The target is a peptidase inhibitor of family I36 from Micromonosporaceae.

Target sequence: MKNVKRGLAWATAVVASLAVTLGPMAAPAQAARTCTGQTDSNLCLWIDLQSNGVYRIHVGIDVRYLSLADAQEYIDDPGDPFRAYIIGRNGSARFIVPVVGLGASAESGLSGDFETYVSASALNENPNGQDELRAQVLLIDTDTNTVTKTFTSGKLFGNWS

Starting binder, a 94-residue minibinder: QDDDEFSYKLKKQFISSDGADSPLPEDSDDDDDEEERYLYLKGKRIGPDKYIVRFSNGDDGSPSLTYESPDFHHLIRELFSGDPDDFLDELLRR

Predicted starting complex, target first:
């Protein structure tokens, strides 16, 4: 059996029926995600509360219109072809999400993943009410260091404070 | 080249227990072997919610592992959500 970490997400459904003592651990807005899921691209954003009280931010991008060959060229080259930010409702960048990996495939084109951990204050873009956050990813031509495309996720809503 | 296969390059800083101590990046040592800063893996979707993955730093001697995941980015999130040392030990145990 070669499964290392299967079924981790399933335990959450059982908690709702059995876990009177786990109520404090399952705070609202603990897990949230959105994906654009478009034909030419896909941009996903996850915000997950961790047990130590910080938030795990994960961003994933697929630039599906790039060929496998072009995507492979990006991952073979030493430069980073992506920059990722979390932006607030006015489009202002709040913080950078560092790249953790790059991938190439015929199905997804050029893919990237980004991850960091932040406190609730970094997510609290609206101190007077509900917060709205999006991921923004820039595709960069590493030869000219110019932005060639900008991708923006759907919104995630929460009261991060 | 297999049409269903993906290649993926992970920064070792996010996998290794010493990731924060890595040398500063490419600016001072562009002759360094890029494999020392990255782990390379190859994977393939083998079903709607299933992937097979192996590390490919070098040749294909590394063991393959199967993961249940609804999509590729969820798979990457799961690879990072575990203990990095246990993950690498499991992949390298074979």
């Amino acid at each position: 059996m070669k499964n290392v970490k299967r079924g981790l997400a399933w335990a959450t459904a059982v908690v709702a029926s059995l876990a009177v003592t786990l109520g404090p651990m399952a705070a609202p807005a603990q897990a949230a995600r959105t994906c654009t899921g478009q034909t030419d691209s896909n941009l996903c954003l996850w915000i997950d509360l961790q047990s130590n009280g910080v938030y795990r931010i994960h961003v994933g991008i697929d630039v599906r219109y790039l060929s496998l060959a072009d995507a492979q060229e990006y991952i073979d080259d030493p430069g980073d072809p992506f920059r990722a930010y979390i932006i607030g409702r006015n489009g202002s960048a709040r913080f950078i999400v560092p790249v953790v990996g790059l991938g190439a495939s015929a199905e997804s084109g050029l893919s990237g993943d980004f991850e960091t951990y932040v406190s609730a204050s970094a997510l609290n873009e609206n101190p007077n009410g509900q917060d709205e956050l999006r991921a923004q990813v820039l595709l960069i031509d590493t030869d000219t260091n110019t932005v060639t495309k900008t991708f923006t996720s759907g919104k995630l809503f929460g009261n991060w404070s | 080249q297999d049409d269903d296969e993906f290649s993926y390059k992970l920064k070792k800083q996010f996998i290794s227990s010493d990731g924060a101590d890595s040398p500063l990046p490419e600016d001072s040592d562009d002759d360094d072997d890029e494999e020392e800063r990255y782990l390379y893996l190859k994977g393939k979707r083998i079903g709607p919610d299933k992937y097979i993955v192996r590390f490919s730093n070098g040749d294909d001697g590394s063991p393959s592992l199967t993961y249940e995941s609804p999509d590729f980015h969820h798979l990457i999130r799961e690879l990072f959500s575990g203990d990095p040392d246990d993950f690498l030990d499991e992949l390298l145990r074979r």

All structures and effects on binding described here are computed predictions, and none has been measured.

## Variant 1: E34R, D71L, E90Q

The binder's E34 grazes target D77 and P78, its D71 grazes target W46, and its E90 makes no lasting contact. In the prediction, this set falls far short of the starting design, which we keep. No reliable complex emerges. Each swap removes a negative charge, but such light contacts do not explain the loss.

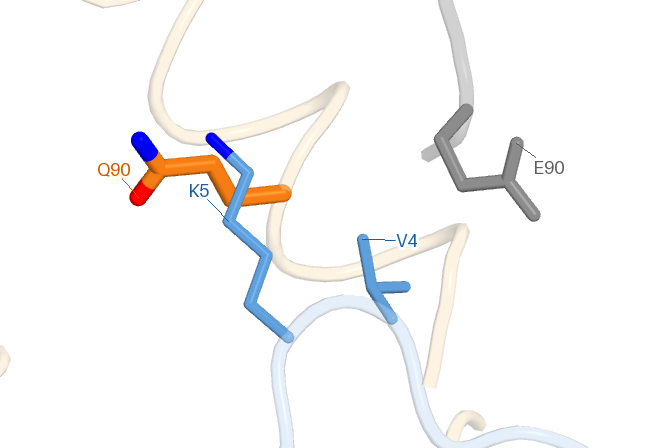
E90Q overlaid on the earlier pose near target V4 and K5, with the old side chain gray, the new one orange and target residues blue. Dashes in these pictures mark polar contacts in a single prediction; the description keeps to bonds found in a majority of the models.

## Variant 2: L65V, F72Y, D83E

Of these binder residues, only F72 reaches the target, brushing S111 and D113. The swaps leave predicted affinity about the same and are not carried forward. Y72 lies against target S105, E107 and S108, with a backbone hydrogen bond involving E107. As the binder resettles, its H73 loses contacts with target I61 and D62, which may cancel any gain.

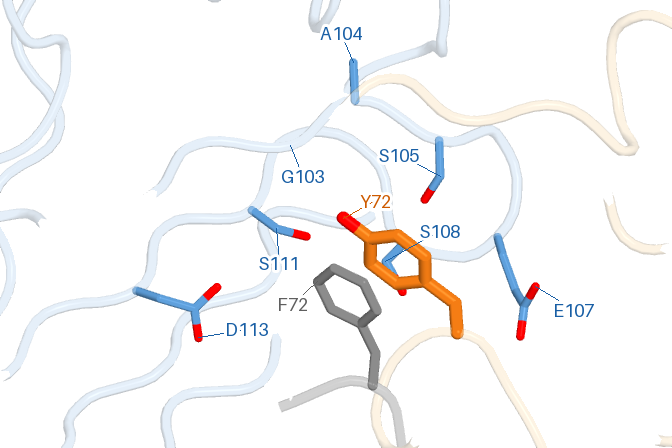
F72Y among target S105, E107, S108, S111 and D113.

## Variant 3: H73W, E78I, R94V

Binder H73 nestles among target W46, G60, I61, D62 and D113, hydrogen-bonding to both aspartates and the I61 backbone. Binder E78 and R94 make no lasting contact. Put simply, this variant is predicted to stick less tightly, so we drop it. W73 retains only a contact with D113. Tryptophan is probably too bulky for this polar site and cannot reproduce histidine's bonding, though its effect is not isolated.

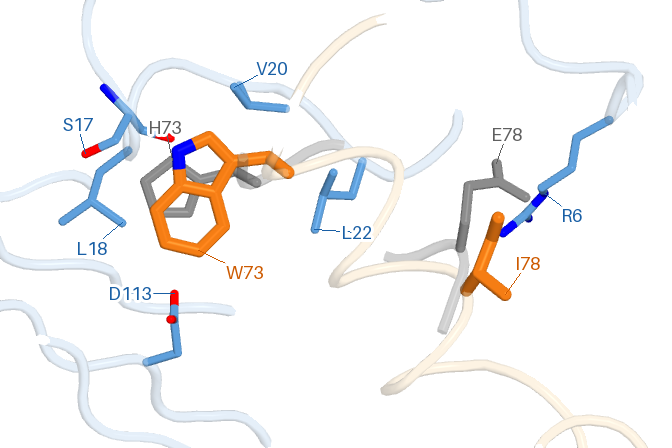
H73W and E78I, with the old binder overlaid on the new pose, and target residues including R6, L18 and D113.

## Variant 4: F6V, Y8R, H73Q

Besides H73, this changes binder F6, which skims target A104 and S105, and Y8, which lies along target G101 to G103 and hydrogen-bonds to G101 and D113. With these swaps in place, modelled binding is far worse than at the start. There is no dependable pose to inspect. Replacing two well-connected rings at once is a plausible cause, but F6V could contribute too.

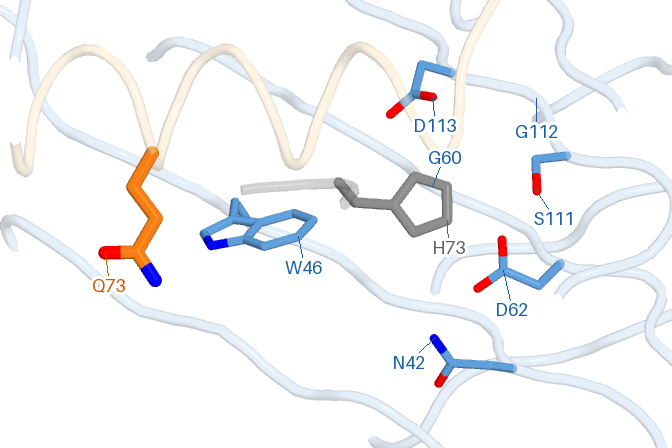
H73Q overlaid on the earlier pose among target W46, G60, D62 and D113.

## Variant 5: S7T, D18R, F72K

Binder S7 pairs backbone to backbone with target A104, D18 has no regular partner, and F72 brushes target S111 and D113. The set outperforms the start in predicted binding and becomes the best design so far.

T7 keeps the pairing, and threonine generally suits a strand. K72 forms a salt bridge with target D62 and hydrogen-bonds to S108 and S111, while R18 stays unengaged and binder Y8 loses its bond to target G101. Lysine complementing an acidic, serine-lined patch is the likeliest explanation, although the swaps are not tested separately.

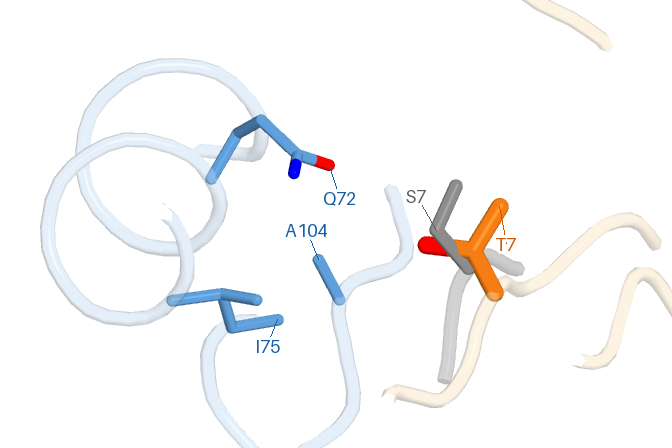
S7T beside target Q72, I75 and A104.

## Variant 6: D3P, K11P, R77I

Binder D3 grazes target A106 and E107, while K11 rests on target V99 and V100 and pairs with the V100 backbone. Binder R77 leans on target W46 and H58 and salt-bridges to D48, but sits near the like-charged R56. Together the swaps conserve computed affinity, and none is adopted here.

P11 still touches V100 but loses the backbone bond, as expected without an amide hydrogen. I77 keeps the W46 and H58 contacts, suggesting that nonpolar packing does much of the work here. Relief from R56 may offset the lost salt bridge.

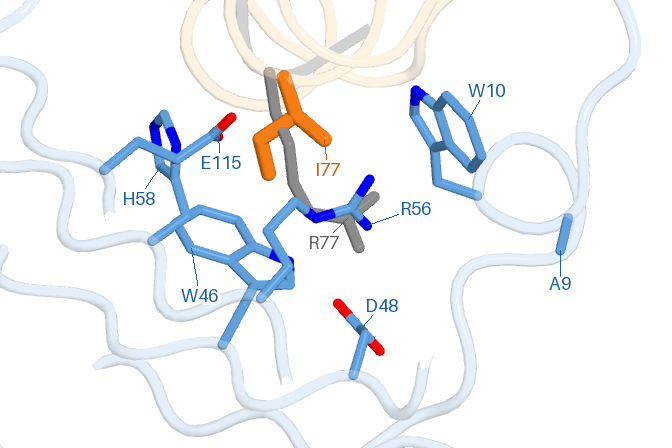
R77I among target W46, D48, R56 and H58.

## Variant 7: K9V, H74N, E78I

Binder K9 rests against target I75 and pairs with the L102 backbone. Binder H74 just reaches target W46, and E78 is unengaged. This variant is expected to stick about as tightly as the best design so far, which stays. V9 preserves both interactions, and N74 settles against W46. Position 9 apparently can do without its charge when a compact side chain covers I75.

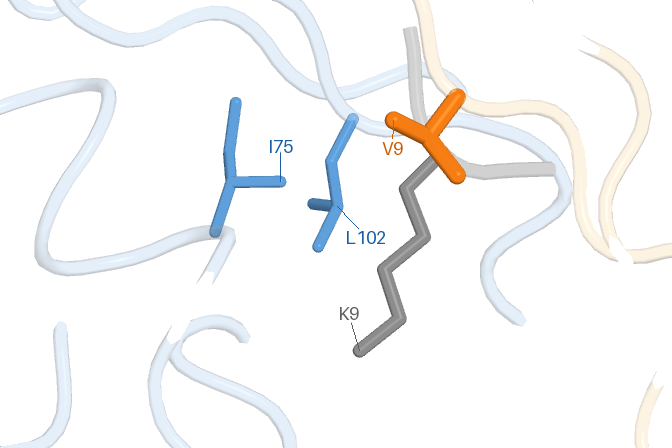
K9V beside target I75 and L102.

## Variant 8: E78I, F80Y, S81Q

Binder F80 sits against target V100, S81 skims target R56, and E78 again has no partner. With these swaps, the target is predicted to be engaged about as well as before, and we leave them aside. Y80 keeps the V100 contact, so the added hydroxyl seems tolerable. Q81 lies against R56, but binder K72 loses its salt bridge to target D62, perhaps an even trade.

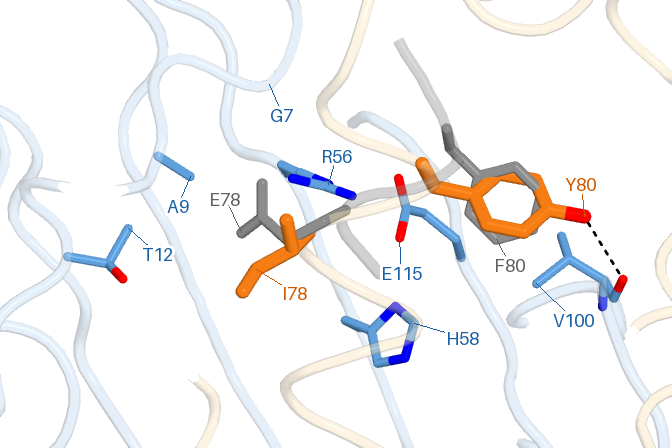
F80Y and E78I, with target residues including R56, H58, V100 and E115.

## Variant 9: F6N, F80H, S81W

Binder F6 skims target A104 and S105, F80 contacts target V100, and S81 lightly meets target R56. This set underperforms the best design so far by a wide predicted margin and is discarded. The complex cannot be placed reliably. Two phenylalanines give way to more polar residues, which could weaken the binder's own packing as well as the V100 contact, and tryptophan may crowd position 81.

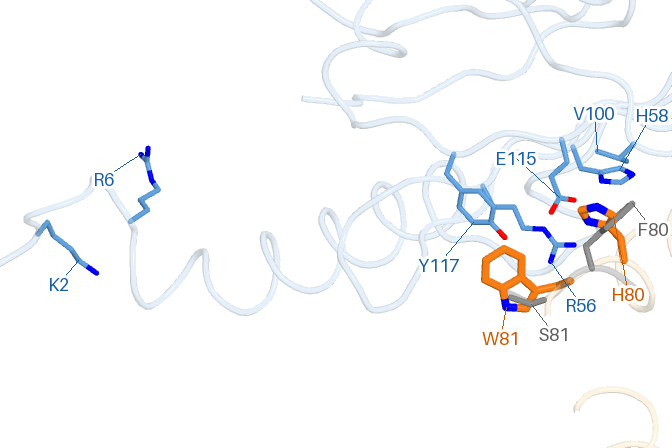
F80H and S81W, with target residues including R56, H58, V100 and Y117.

## Variant 10: D4R, K9F, L79E

Binder D4 sits near the like-charged target E107, K9 contacts target I75 and L102, and L79 has no lasting target contact. Introduced together, the swaps severely compromise predicted affinity and are dropped. No convincing pose remains, even though R4 should suit E107. Phenylalanine may be too large at position 9, or glutamate at 79 may destabilize the fold by replacing a helical leucine with a charge.

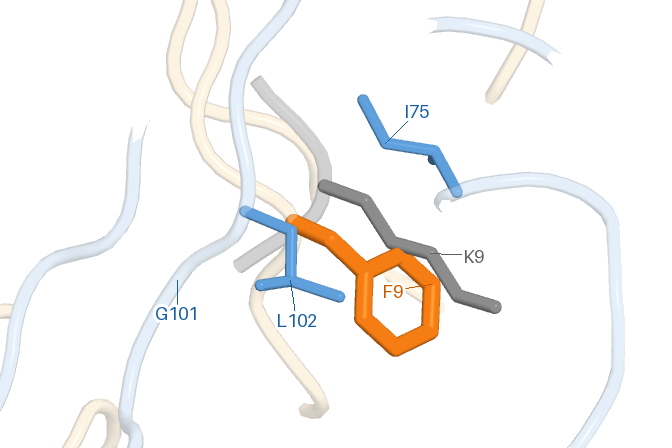
K9F overlaid on the earlier pose beside target I75, G101 and L102.

## Variant 11: D3P, S64N, D85P

All three lie in binder loops, and only D3 reaches the target, grazing A106 and E107. The binder is predicted to stick more tightly with these swaps, and this becomes the best design so far.

P3 just brushes E107, while N64 and P85 find no regular partner, so the contacts do not explain the gain. Prolines may stiffen the loops, and losing aspartates may ease repulsion. D3P also appears in the neutral variant 6, so we cannot credit it alone.

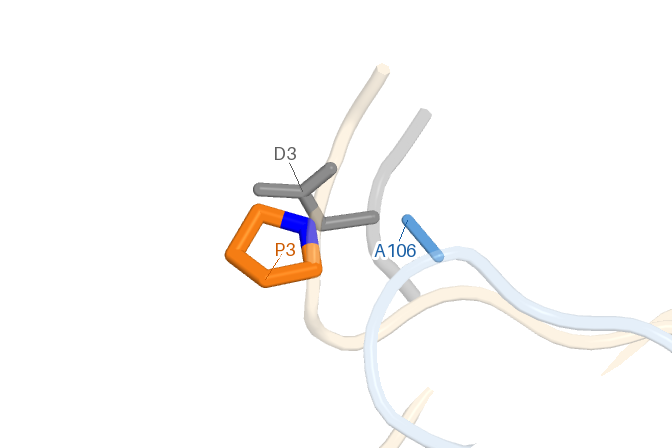
D3P near target A106.

## Variant 12: E5F, Y8V, F87L

Binder E5 skims target S105 and A106, Y8 covers target G101 to G103 and hydrogen-bonds to D113, and F87 has no lasting target contact. With this trio in place, modelled binding is far worse than for the best design so far, which stands. No trustworthy pose is found. Glycines leave a flat, exposed backbone that suits an aromatic ring, and valine probably neither covers it nor reaches D113. The other swaps may add to the loss.

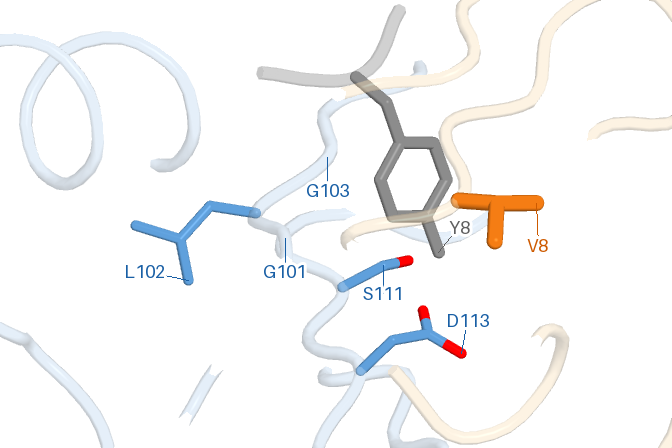
Y8V overlaid on the earlier pose beside target G101, L102, G103 and D113.

## Variant 13: F6H, K11D, E68M

Binder F6 skims target A104 and S105, K11 lies against target V100 and pairs with its backbone, and E68 is unengaged. The set falls far below the best design so far in predicted binding and is not kept.

H6 gains contact with target S105 and a hydrogen bond to E107. D11 keeps the backbone bond but loses the packing, and the binder's Y8 and K9 loosen from target D113 and I75. Aspartate may be repelled by nearby target D80, and histidine may support the strand less well than phenylalanine.

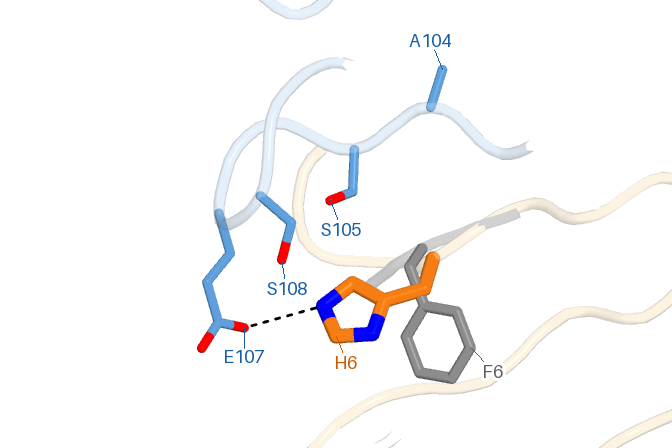
F6H beside target A104, S105, E107 and S108.

## Variant 14: K11R, L24R, Y67W

Of these binder residues, only K11 engages the target, at V100. The swaps give essentially unchanged computed affinity and are not adopted. R11 retains both V100 interactions and adds a salt bridge to target D80, while R24 and W67 stay unengaged. An exposed salt bridge competes with water, which may be why it brings no evident benefit.

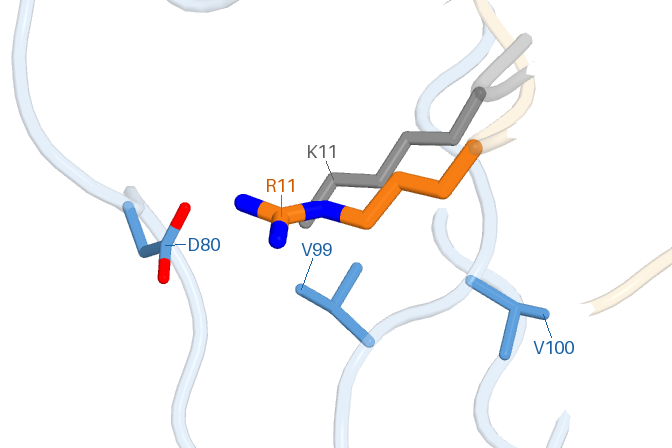
K11R beside target D80, V99 and V100.

## Variant 15: F6R, L10K, E78Q

All three binder residues make glancing target contacts: F6 with A104 and S105, L10 with V100 and G101, and E78 with R56. This variant is predicted to stick far less tightly, so we set it aside. The binder docks differently, with K10 against target V100 and neither R6 nor Q78 engaged. Two new charges replace hydrophobic residues on the pairing strand, plausibly disturbing how it sits against the rest of the binder.

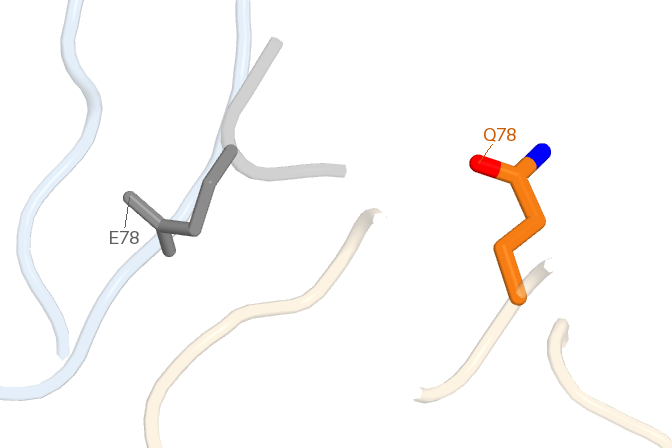
E78Q with the old binder overlaid on the new pose, and no target residue close enough to be drawn.

## Variant 16: Y8F, K9Y, F14M

Binder Y8 spans target G101 to G103 and bonds to D113, K9 contacts target I75 and L102, and F14 rests on target V100. With these swaps, predicted engagement is far worse than for the best design so far.

F8 touches target L102, G103 and S111 but loses G101 and D113. Y9 keeps its contacts and adds a hydrogen bond to target Q72, and M14 still meets V100. The missing hydroxyl at position 8 is the clearest suspect, though both variants with a ring at position 9 fare badly.

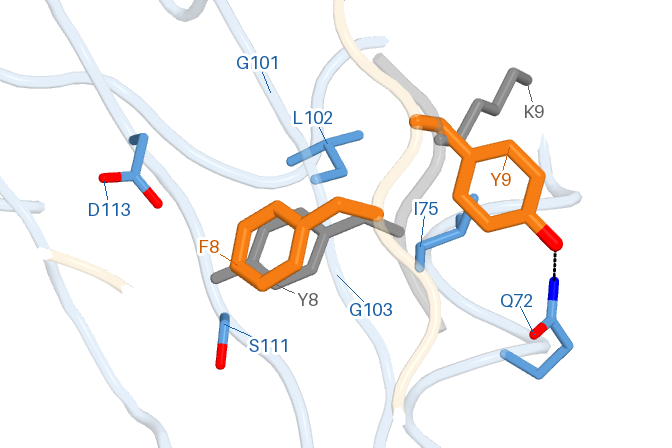
Y8F and K9Y among target Q72, I75, G101 to G103, S111 and D113.

## The final design and what the target favors

The best design overall is variant 11, carrying D3P, S7T, D18R, S64N, F72K and D85P. Its interface is modelled with confidence, and its predicted binding is far better than the starting design's.

Final sequence: QDPDEFTYKLKKQFISSRGADSPLPEDSDDDDDEEERYLYLKGKRIGPDKYIVRFSNGDDGSPNLTYESPDKHHLIRELFSGDPPDFLDELLRR

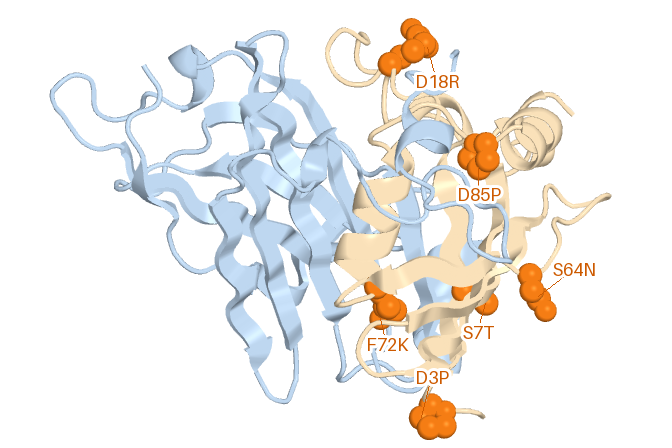
The final complex, with the target pale blue, the binder pale orange and side chains that differ from the start as orange spheres.

The predictions favor a binder strand whose positions 7, 9 and 11 pair with the backbone of target A104, L102 and V100. Serine or threonine suits position 7, and lysine or valine suits 9. Position 11 accommodates lysine, arginine or even proline. Tyrosine is preferred at 8, with its ring over the target's glycines and its hydroxyl toward D113.

On the binder's helix, they favor lysine at 72 and histidine at 73, facing the acidic patch formed by target D62 and D113. Position 77 needs a side chain that can lie against target W46 and H58, with arginine and isoleucine both serving. Phenylalanine or tyrosine suits 80, near target V100.

The predictions argue against replacing binder Y8 or H73, and against rings at 9 or an acid at 11. Binder F6 is also best kept despite its light contact, since every variant that changes it does far worse. Because all swaps come in groups, these preferences remain inferences, firmest where several variants agree.